Researcher: A helical leucine lies against the nanobody's CDR2 at this site on the two-component response regulator KdpE, from Actinomycetes.

The target sequence, possibly one domain of the protein, is: MDIATWWQLLSADSRDWLVEHNGEPLDPSVRDEILAVNGGETNPSWWVGDSTDGESELTDSAVDWIEEFANGEQ

The starting nanobody (VHH) is: QWQLVESGGGLVQAGGSLRLSCTASGFTYSLNFFGWYRQTAGNEREWVAMITSDGVEVYADSVKGRFTISRDNAKNTVYLQMNSLKPEDTAVYYCAAMILYRYVTVHWGQGTPVTVSS

Here is the predicted structure of the unmutated complex.
Amino acid sequence: MDIATWWQLLSADSRDWLVEHNGEPLDPSVRDEILAVNGGETNPSWWVGDSTDGESELTDSAVDWIEEFANGEQ
Amino acid sequence: QWQLVESGGGLVQAGGSLRLSCTASGFTYSLNFFGWYRQTAGNEREWVAMITSDGVEVYADSVKGRFTISRDNAKNTVYLQMNSLKPEDTAVYYCAAMILYRYVTVHWGQGTPVTVSS
Repeated sequence: MDIATWWQLLSADSRDWLVEHNGEPLDPSVRDEILAVNGGETNPSWWVGDSTDGESELTDSAVDWIEEFANGEQ
Repeated sequence: QWQLVESGGGLVQAGGSLRLSCTASGFTYSLNFFGWYRQTAGNEREWVAMITSDGVEVYADSVKGRFTISRDNAKNTVYLQMNSLKPEDTAVYYCAAMILYRYVTVHWGQGTPVTVSS
């Protein structure tokens, strides 16, 4: 599942957090929501961190996508 | 205890239709997302469709326009209407329920086999 697809499944609060903190390590509650909408699975196209709590981050491509979404949001 | 019970699988000719059902029971928390996944032998489980509690539906590109996910809140049931079936749709179909209560939790059904013959 690509970011454009699972973004539609996120709560407004998690989307707002991702826009505001884009490029930062993921908040645990936002991380858990991303995992939930993906059935507990990740994809290297948007996921950099491992499945453990240490360093969960989105890829540069995902960060770019979120920035473009926020700039064009209506 | 919780259960996810799938039904509706079987053998169908290409171009045919099947309707899969998944009934959830015994959950003490609200179910945030329901999904359908499928798996062929020797491959990873593939996402097919997802529906939120608010009724937002998303589909894998391979099934768009042919498959429809829906839910019946009165029956606590999620459906997958599969139309214009192709041999490449042959797989074991799994229902999944995702819960965000203190932790993310994914619950899987046992699967229902679908075979599409040419």

Numbering runs sequentially along each chain, with no antibody scheme. How do the two meet?

Modeller: All the structures and outcomes here are computed predictions, untested by experiment. That leucine is target L9, touched by binder M50, T52 and V58. V58 also reaches target T5 and Q8, while framework W47 covers target M1 and T5. Binder F33 in CDR1 rests on target A36 and V37. In CDR3, M98, L100, V104 and V106 line the target's helix from D32 onward and the loop at G39.

Researcher: With that as the baseline, what is the expected outcome of M50->F?

Modeller: Binding is likely impaired. M50 lies against target L9, whereas the mutant has no reliable placement on the target. A rigid ring may fit less easily here than a flexible aliphatic chain. M50 stays.

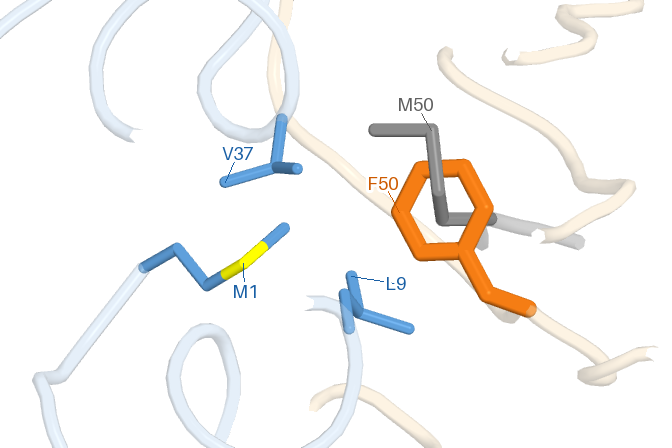
M50->F near target M1, L9 and V37, with the old side chain gray, the new one orange and target residues blue. The close-ups each come from a single predicted structure, whose polar contacts are dashed; only those that persist from model to model count as bonds in the text.

Researcher: Evaluate T52->Y with L100->F: better binder, worse or equivalent?

Modeller: A worse binder, by prediction. T52 touches target L9, and L100 meets target D32, E33 and A36. With both aromatics, the binding arrangement is uncertain. Crowding is plausible, but neither swap can be singled out, and neither is kept.

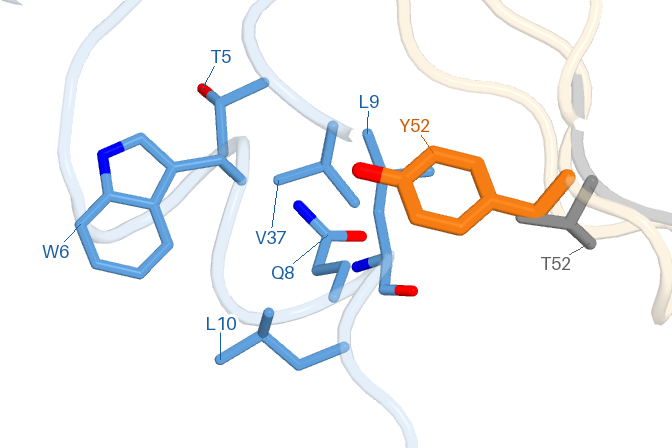
T52->Y, overlaid on the earlier pose, with target T5, W6, Q8, L9, L10 and V37.

Researcher: Is the mutant with V58->N and V104->K going to bind worse?

Modeller: Yes, far worse in the predictions. V58 sits against target T5, Q8 and L9, and V104 against target D32, L35 and A36. No convincing complex emerges for the mutant. Trading compact nonpolar groups for an amide and a charge probably spoils the packing at one or both sites. Both valines stay.

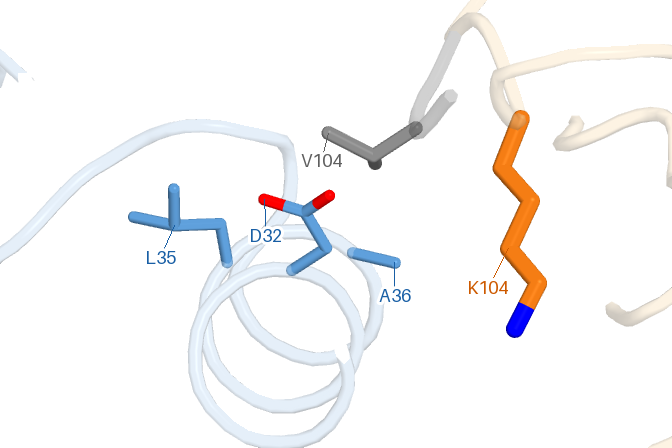
V104->K, overlaid on the earlier pose, with target D32, L35 and A36.

Researcher: Is binding impaired by F33->Y?

Modeller: No, it is predicted to be preserved. Either ring rests on target A36 and V37, although binder L100 loses touch with A36 in the mutant. The added hydroxyl brings no evident benefit, so the baseline keeps F33.

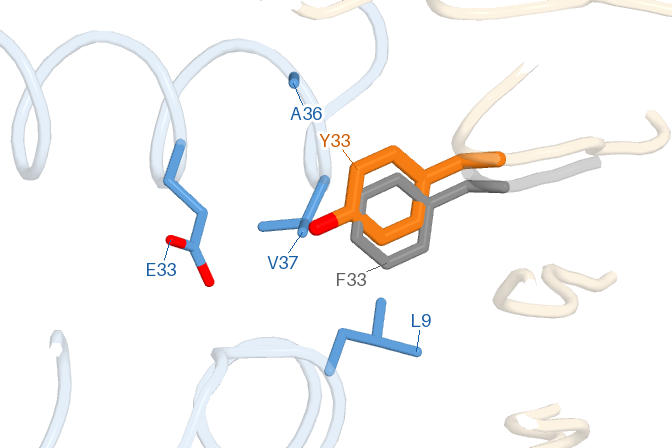
F33->Y with target L9, E33, A36 and V37.

Researcher: Explain briefly how T52->N changes binding.

Modeller: It greatly boosts predicted binding. Threonine simply leans on target L9, while asparagine keeps that contact and adds a hydrogen bond to the L9 backbone. Its amide reaches farther than threonine's hydroxyl, which probably lets it anchor CDR2 without much extra bulk. This mutant becomes the baseline.

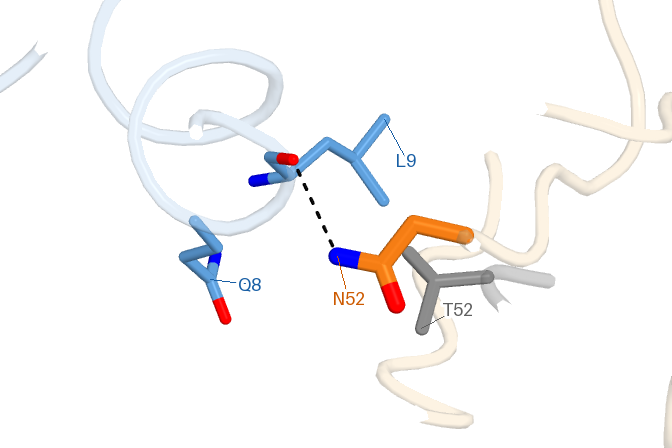
T52->N with target Q8 and L9.

Researcher: What should we expect from L100->K?

Modeller: Likely weaker binding. In this baseline, L100 lies along target D32 and E33. Lysine gives up that packing for a salt bridge with E33. Acidic neighbours make a positive charge look attractive, but an exposed ion pair competes with water and may not repay the lost packing. L100 stays.

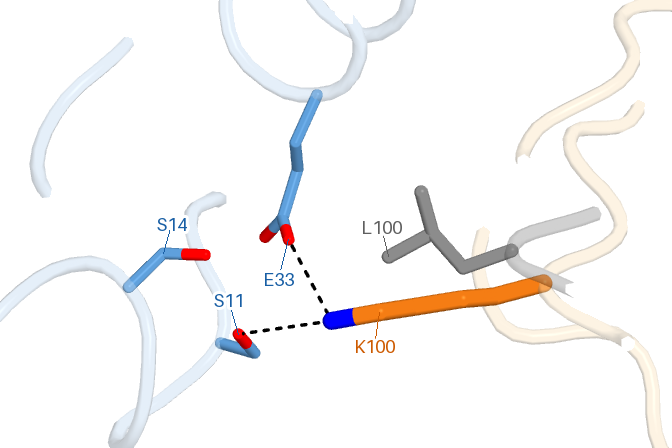
L100->K, with the old binder overlaid on the new pose, near target S11, S14 and E33.

Researcher: Is V56->T with L100->H better, worse or equivalent?

Modeller: A far worse binder, as modelled. In CDR2, position 56 touches target Q8 either way. Histidine holds on to target D32 but loses E33. New contacts from binder M50 to target V37 and binder V104 to target D32 apparently do not compensate. This mutant alone cannot apportion the loss, and both swaps are dropped.

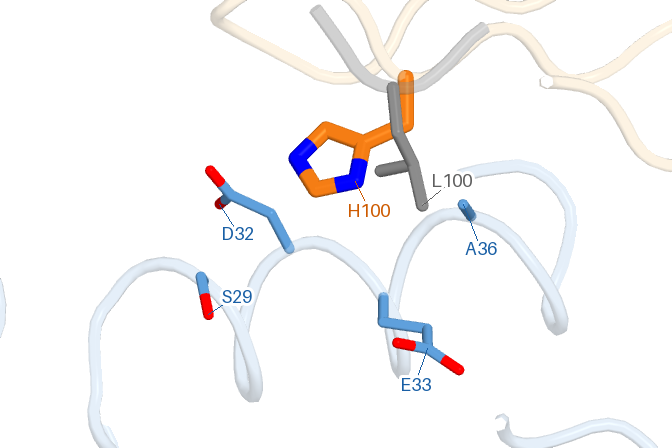
L100->H with target S29, D32, E33 and A36.

Researcher: Is the L31->I mutant going to bind worse?

Modeller: No, it is predicted to bind better. Neither side chain at this CDR1 position keeps a consistent contact with the target, so the contacts do not explain the gain. Isoleucine branches nearer the backbone and might influence the loop's shape. I31 joins N52 in the baseline.

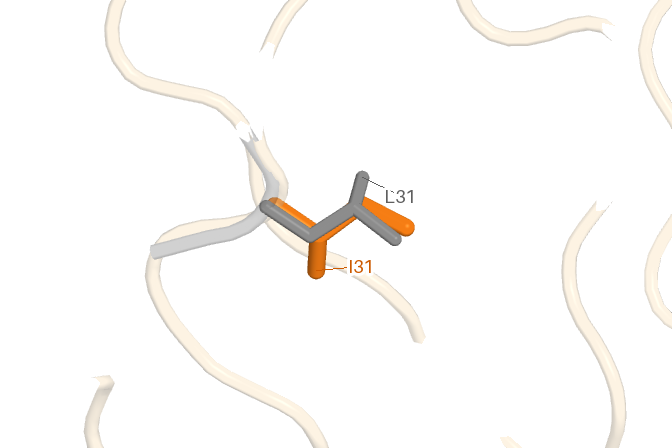
L31->I, with no target residue near enough to be drawn.

Researcher: Is binding impaired by V58->S together with M98->Y?

Modeller: Yes, severely, according to the prediction. V58 normally meets target T5, Q8 and L9, and M98 lies over target A36 and G39. The mutant cannot be placed with confidence. Serine offers less nonpolar surface and tyrosine needs more room, so either could contribute. The baseline stands.

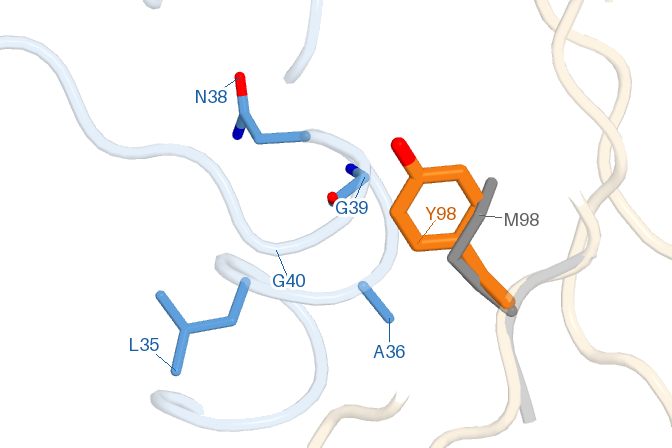
M98->Y, overlaid on the earlier pose, with target L35, A36, N38, G39 and G40.

Researcher: What does V106->T do?

Modeller: It erodes predicted binding. Both residues touch target G39, so no lost contact accounts for it. Threonine has nearly valine's shape, with a hydroxyl replacing a methyl, and partly burying that hydroxyl without a partner may be costly. V106 stays.

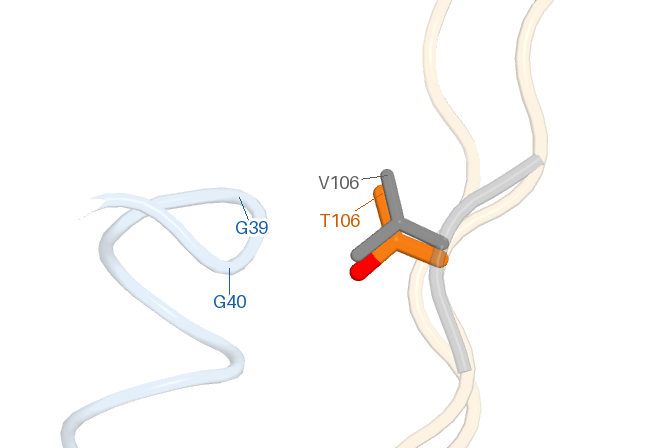
V106->T with target G39 and G40.

Researcher: What is the expected outcome of F33->Y with M98->I?

Modeller: Likely much impaired relative to the baseline. F33 here touches target L9, A36 and V37. Tyrosine exchanges A36 for target E33 and hydrogen bonds to both E33 and the L9 backbone. I98 keeps target A36 but loses G39. Binder N52 also stops packing against L9, and binder V104 shifts from A36 to target D32.

Since F33->Y alone is about neutral on an earlier baseline, suspicion falls on I98 or the combination. Extra hydrogen bonds need not outweigh disturbed packing, and neither swap is kept.

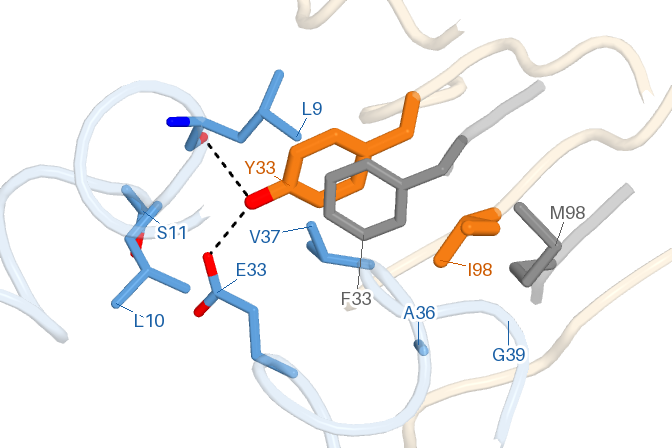
F33->Y and M98->I with target L9, L10, S11, E33, A36, V37 and G39.

Researcher: Evaluate F33->P with L100->Y: better, worse or equivalent?

Modeller: A much worse binder is predicted. Proline retains target V37 but loses L9 and A36, and binder V56 also parts from L9. Y100 touches target D32, E33 and A36, just as leucine does in this baseline. Proline may distort the backbone, though tyrosine's bulk could matter too. Both are set aside.

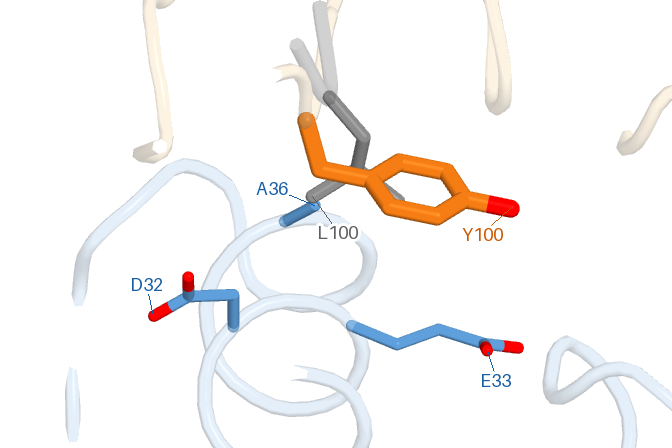
L100->Y with target D32, E33 and A36.

Researcher: Will the F33->I mutant bind worse?

Modeller: No, about equally, as computed. Isoleucine keeps target V37 while giving up L9 and A36. That suggests the ring is dispensable, and that losing those same contacts is not enough to explain the proline-containing mutant. With no gain, F33 stays.

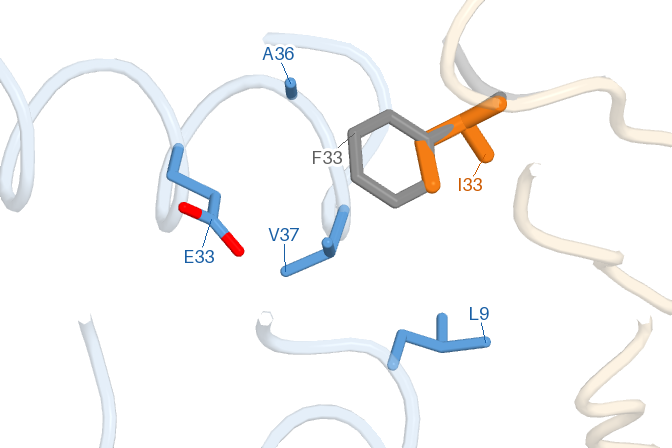
F33->I with target L9, E33, A36 and V37.

Researcher: Is binding impaired by V56->T with L100->I?

Modeller: No, it is expected to hold. T56 keeps valine's contacts with target Q8 and L9, and I100 keeps leucine's with target D32, E33 and A36. Binder F33 gains target E33, and binder V104 gains target D32. The baseline is unchanged.

The comparison with V56->T plus L100->H is useful, though. It points to histidine as the likelier cause of that large loss, with the caveat that the baselines differ at binder position 31.

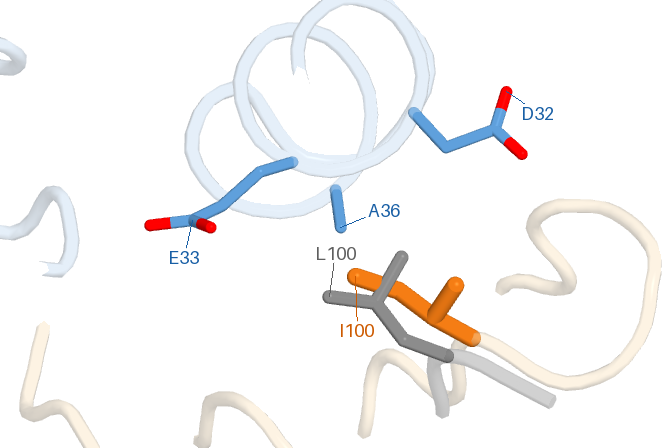
L100->I with target D32, E33 and A36.

Researcher: How does V58->L change binding?

Modeller: It sharply erodes modelled binding. Valine nestles against target T5, Q8 and L9, on one face of a helix, whereas the leucine mutant finds no dependable fit. Both are nonpolar, so size and branching probably matter here as well as hydrophobicity. V58 stays.

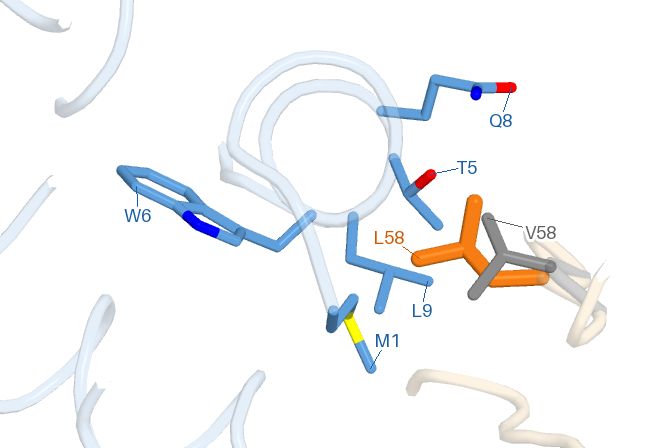
V58->L, overlaid on the earlier pose, with target M1, T5, W6, Q8 and L9.

Researcher: What is the outlook for M98->W against the baseline?

Modeller: Likely far weaker binding. Methionine lies across target A36 and G39, and with tryptophan the complex is poorly defined. Such small target residues let a slender, flexible chain approach the backbone closely, and a broad indole may not fit that space. M98 stays.

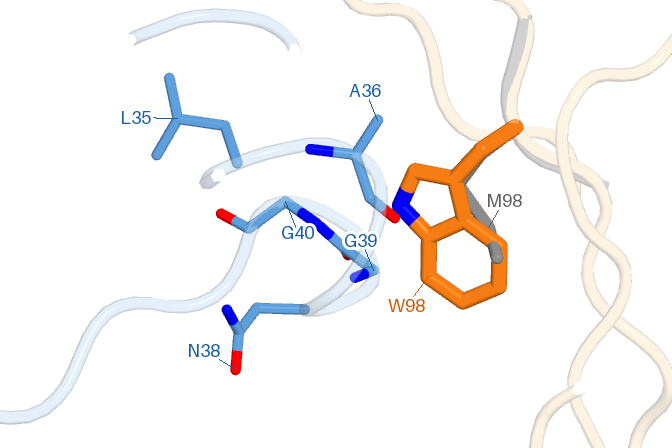
M98->W, overlaid on the earlier pose, with target L35, A36, N38, G39 and G40.

Researcher: Is F33->M with N52->F better, worse or equivalent?

Modeller: Far worse, by prediction. F33 touches target L9, A36 and V37, and N52 both contacts L9 and bonds to its backbone. The mutant's placement is too uncertain to describe. Phenylalanine's side chain cannot supply that hydrogen bond, a plausible cause, although methionine's share is unknown. Neither is carried forward.

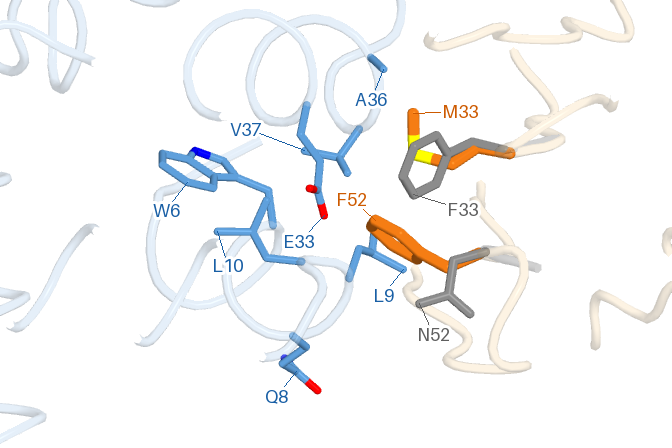
F33->M and N52->F, overlaid on the earlier pose, with target residues including Q8, L9, A36 and V37.

Researcher: Is the M50->L mutant going to bind worse?

Modeller: No, predicted binding is about equal. Leucine reproduces methionine's current contacts with target M1 and L9, and binder F33 picks up target E33. Taken with M50->F, this suggests the position accepts aliphatic chains more readily than a ring. The baseline keeps M50.

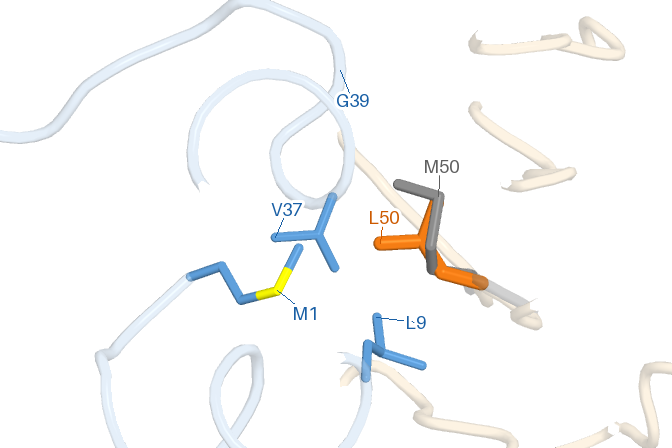
M50->L with target M1, L9, V37 and G39.

Researcher: Is binding impaired by E57->A with Y103->G?

Modeller: Not at all; it is predicted to be enhanced. E57 in CDR2 has no lasting target contact, and alanine only grazes target L9. Position 103 in CDR3 just brushes target D32 before and after, while binder V56 loses target Q8. These contacts do not explain the gain. Removing a negative charge may suit this acidic target, or glycine may let CDR3 relax, but neither swap is isolated. Both enter the baseline.

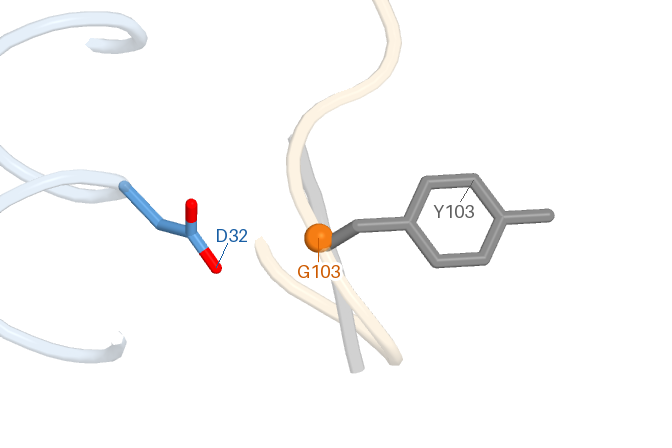
Y103->G with target D32.

Researcher: Which design ranks best overall?

Modeller: The one carrying L31->I, T52->N, E57->A and Y103->G. It is predicted to bind far better than the start, with a confidently modelled interface.

Its sequence is: QWQLVESGGGLVQAGGSLRLSCTASGFTYSINFFGWYRQTAGNEREWVAMINSDGVAVYADSVKGRFTISRDNAKNTVYLQMNSLKPEDTAVYYCAAMILYRGVTVHWGQGTPVTVSS

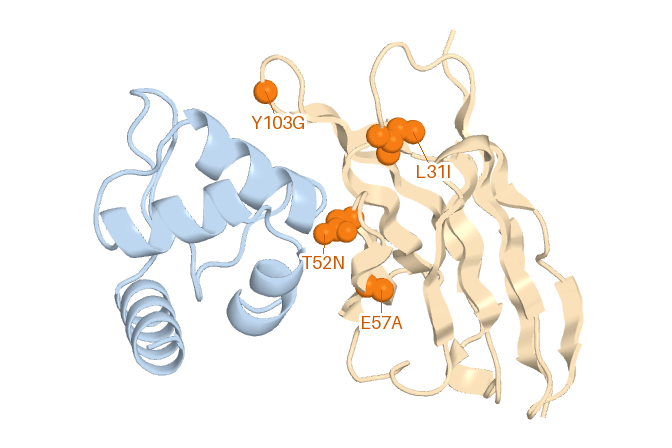
The whole final complex, with the target pale blue, the binder pale orange and side chains that differ from the start as orange spheres.

Researcher: What does this target want from a binder?

Modeller: The predictions favor close nonpolar packing around target L9 and A36, plus a hydrogen bond from binder N52 to the L9 backbone. Around L9 and its neighbours, they favor a compact valine at binder position 58 and methionine or leucine at 50, with W47 and V56 alongside. Binder F33 spans both helices, though tyrosine or isoleucine does about as well.

Along the target's D32 to G39 stretch, they favor slender methionine at binder position 98, leucine or perhaps isoleucine at 100, and valine at 106. V104 packs there too, but is never varied alone. Binder I31 and the A57 and G103 pair help for reasons the contacts leave open.

The swaps to avoid, as modelled, are bulkier ones such as F50, L58 and W98, a hydroxyl at 106, and lysine at 100. A new salt bridge or hydrogen bond seems a poor trade here when it comes at the expense of existing packing.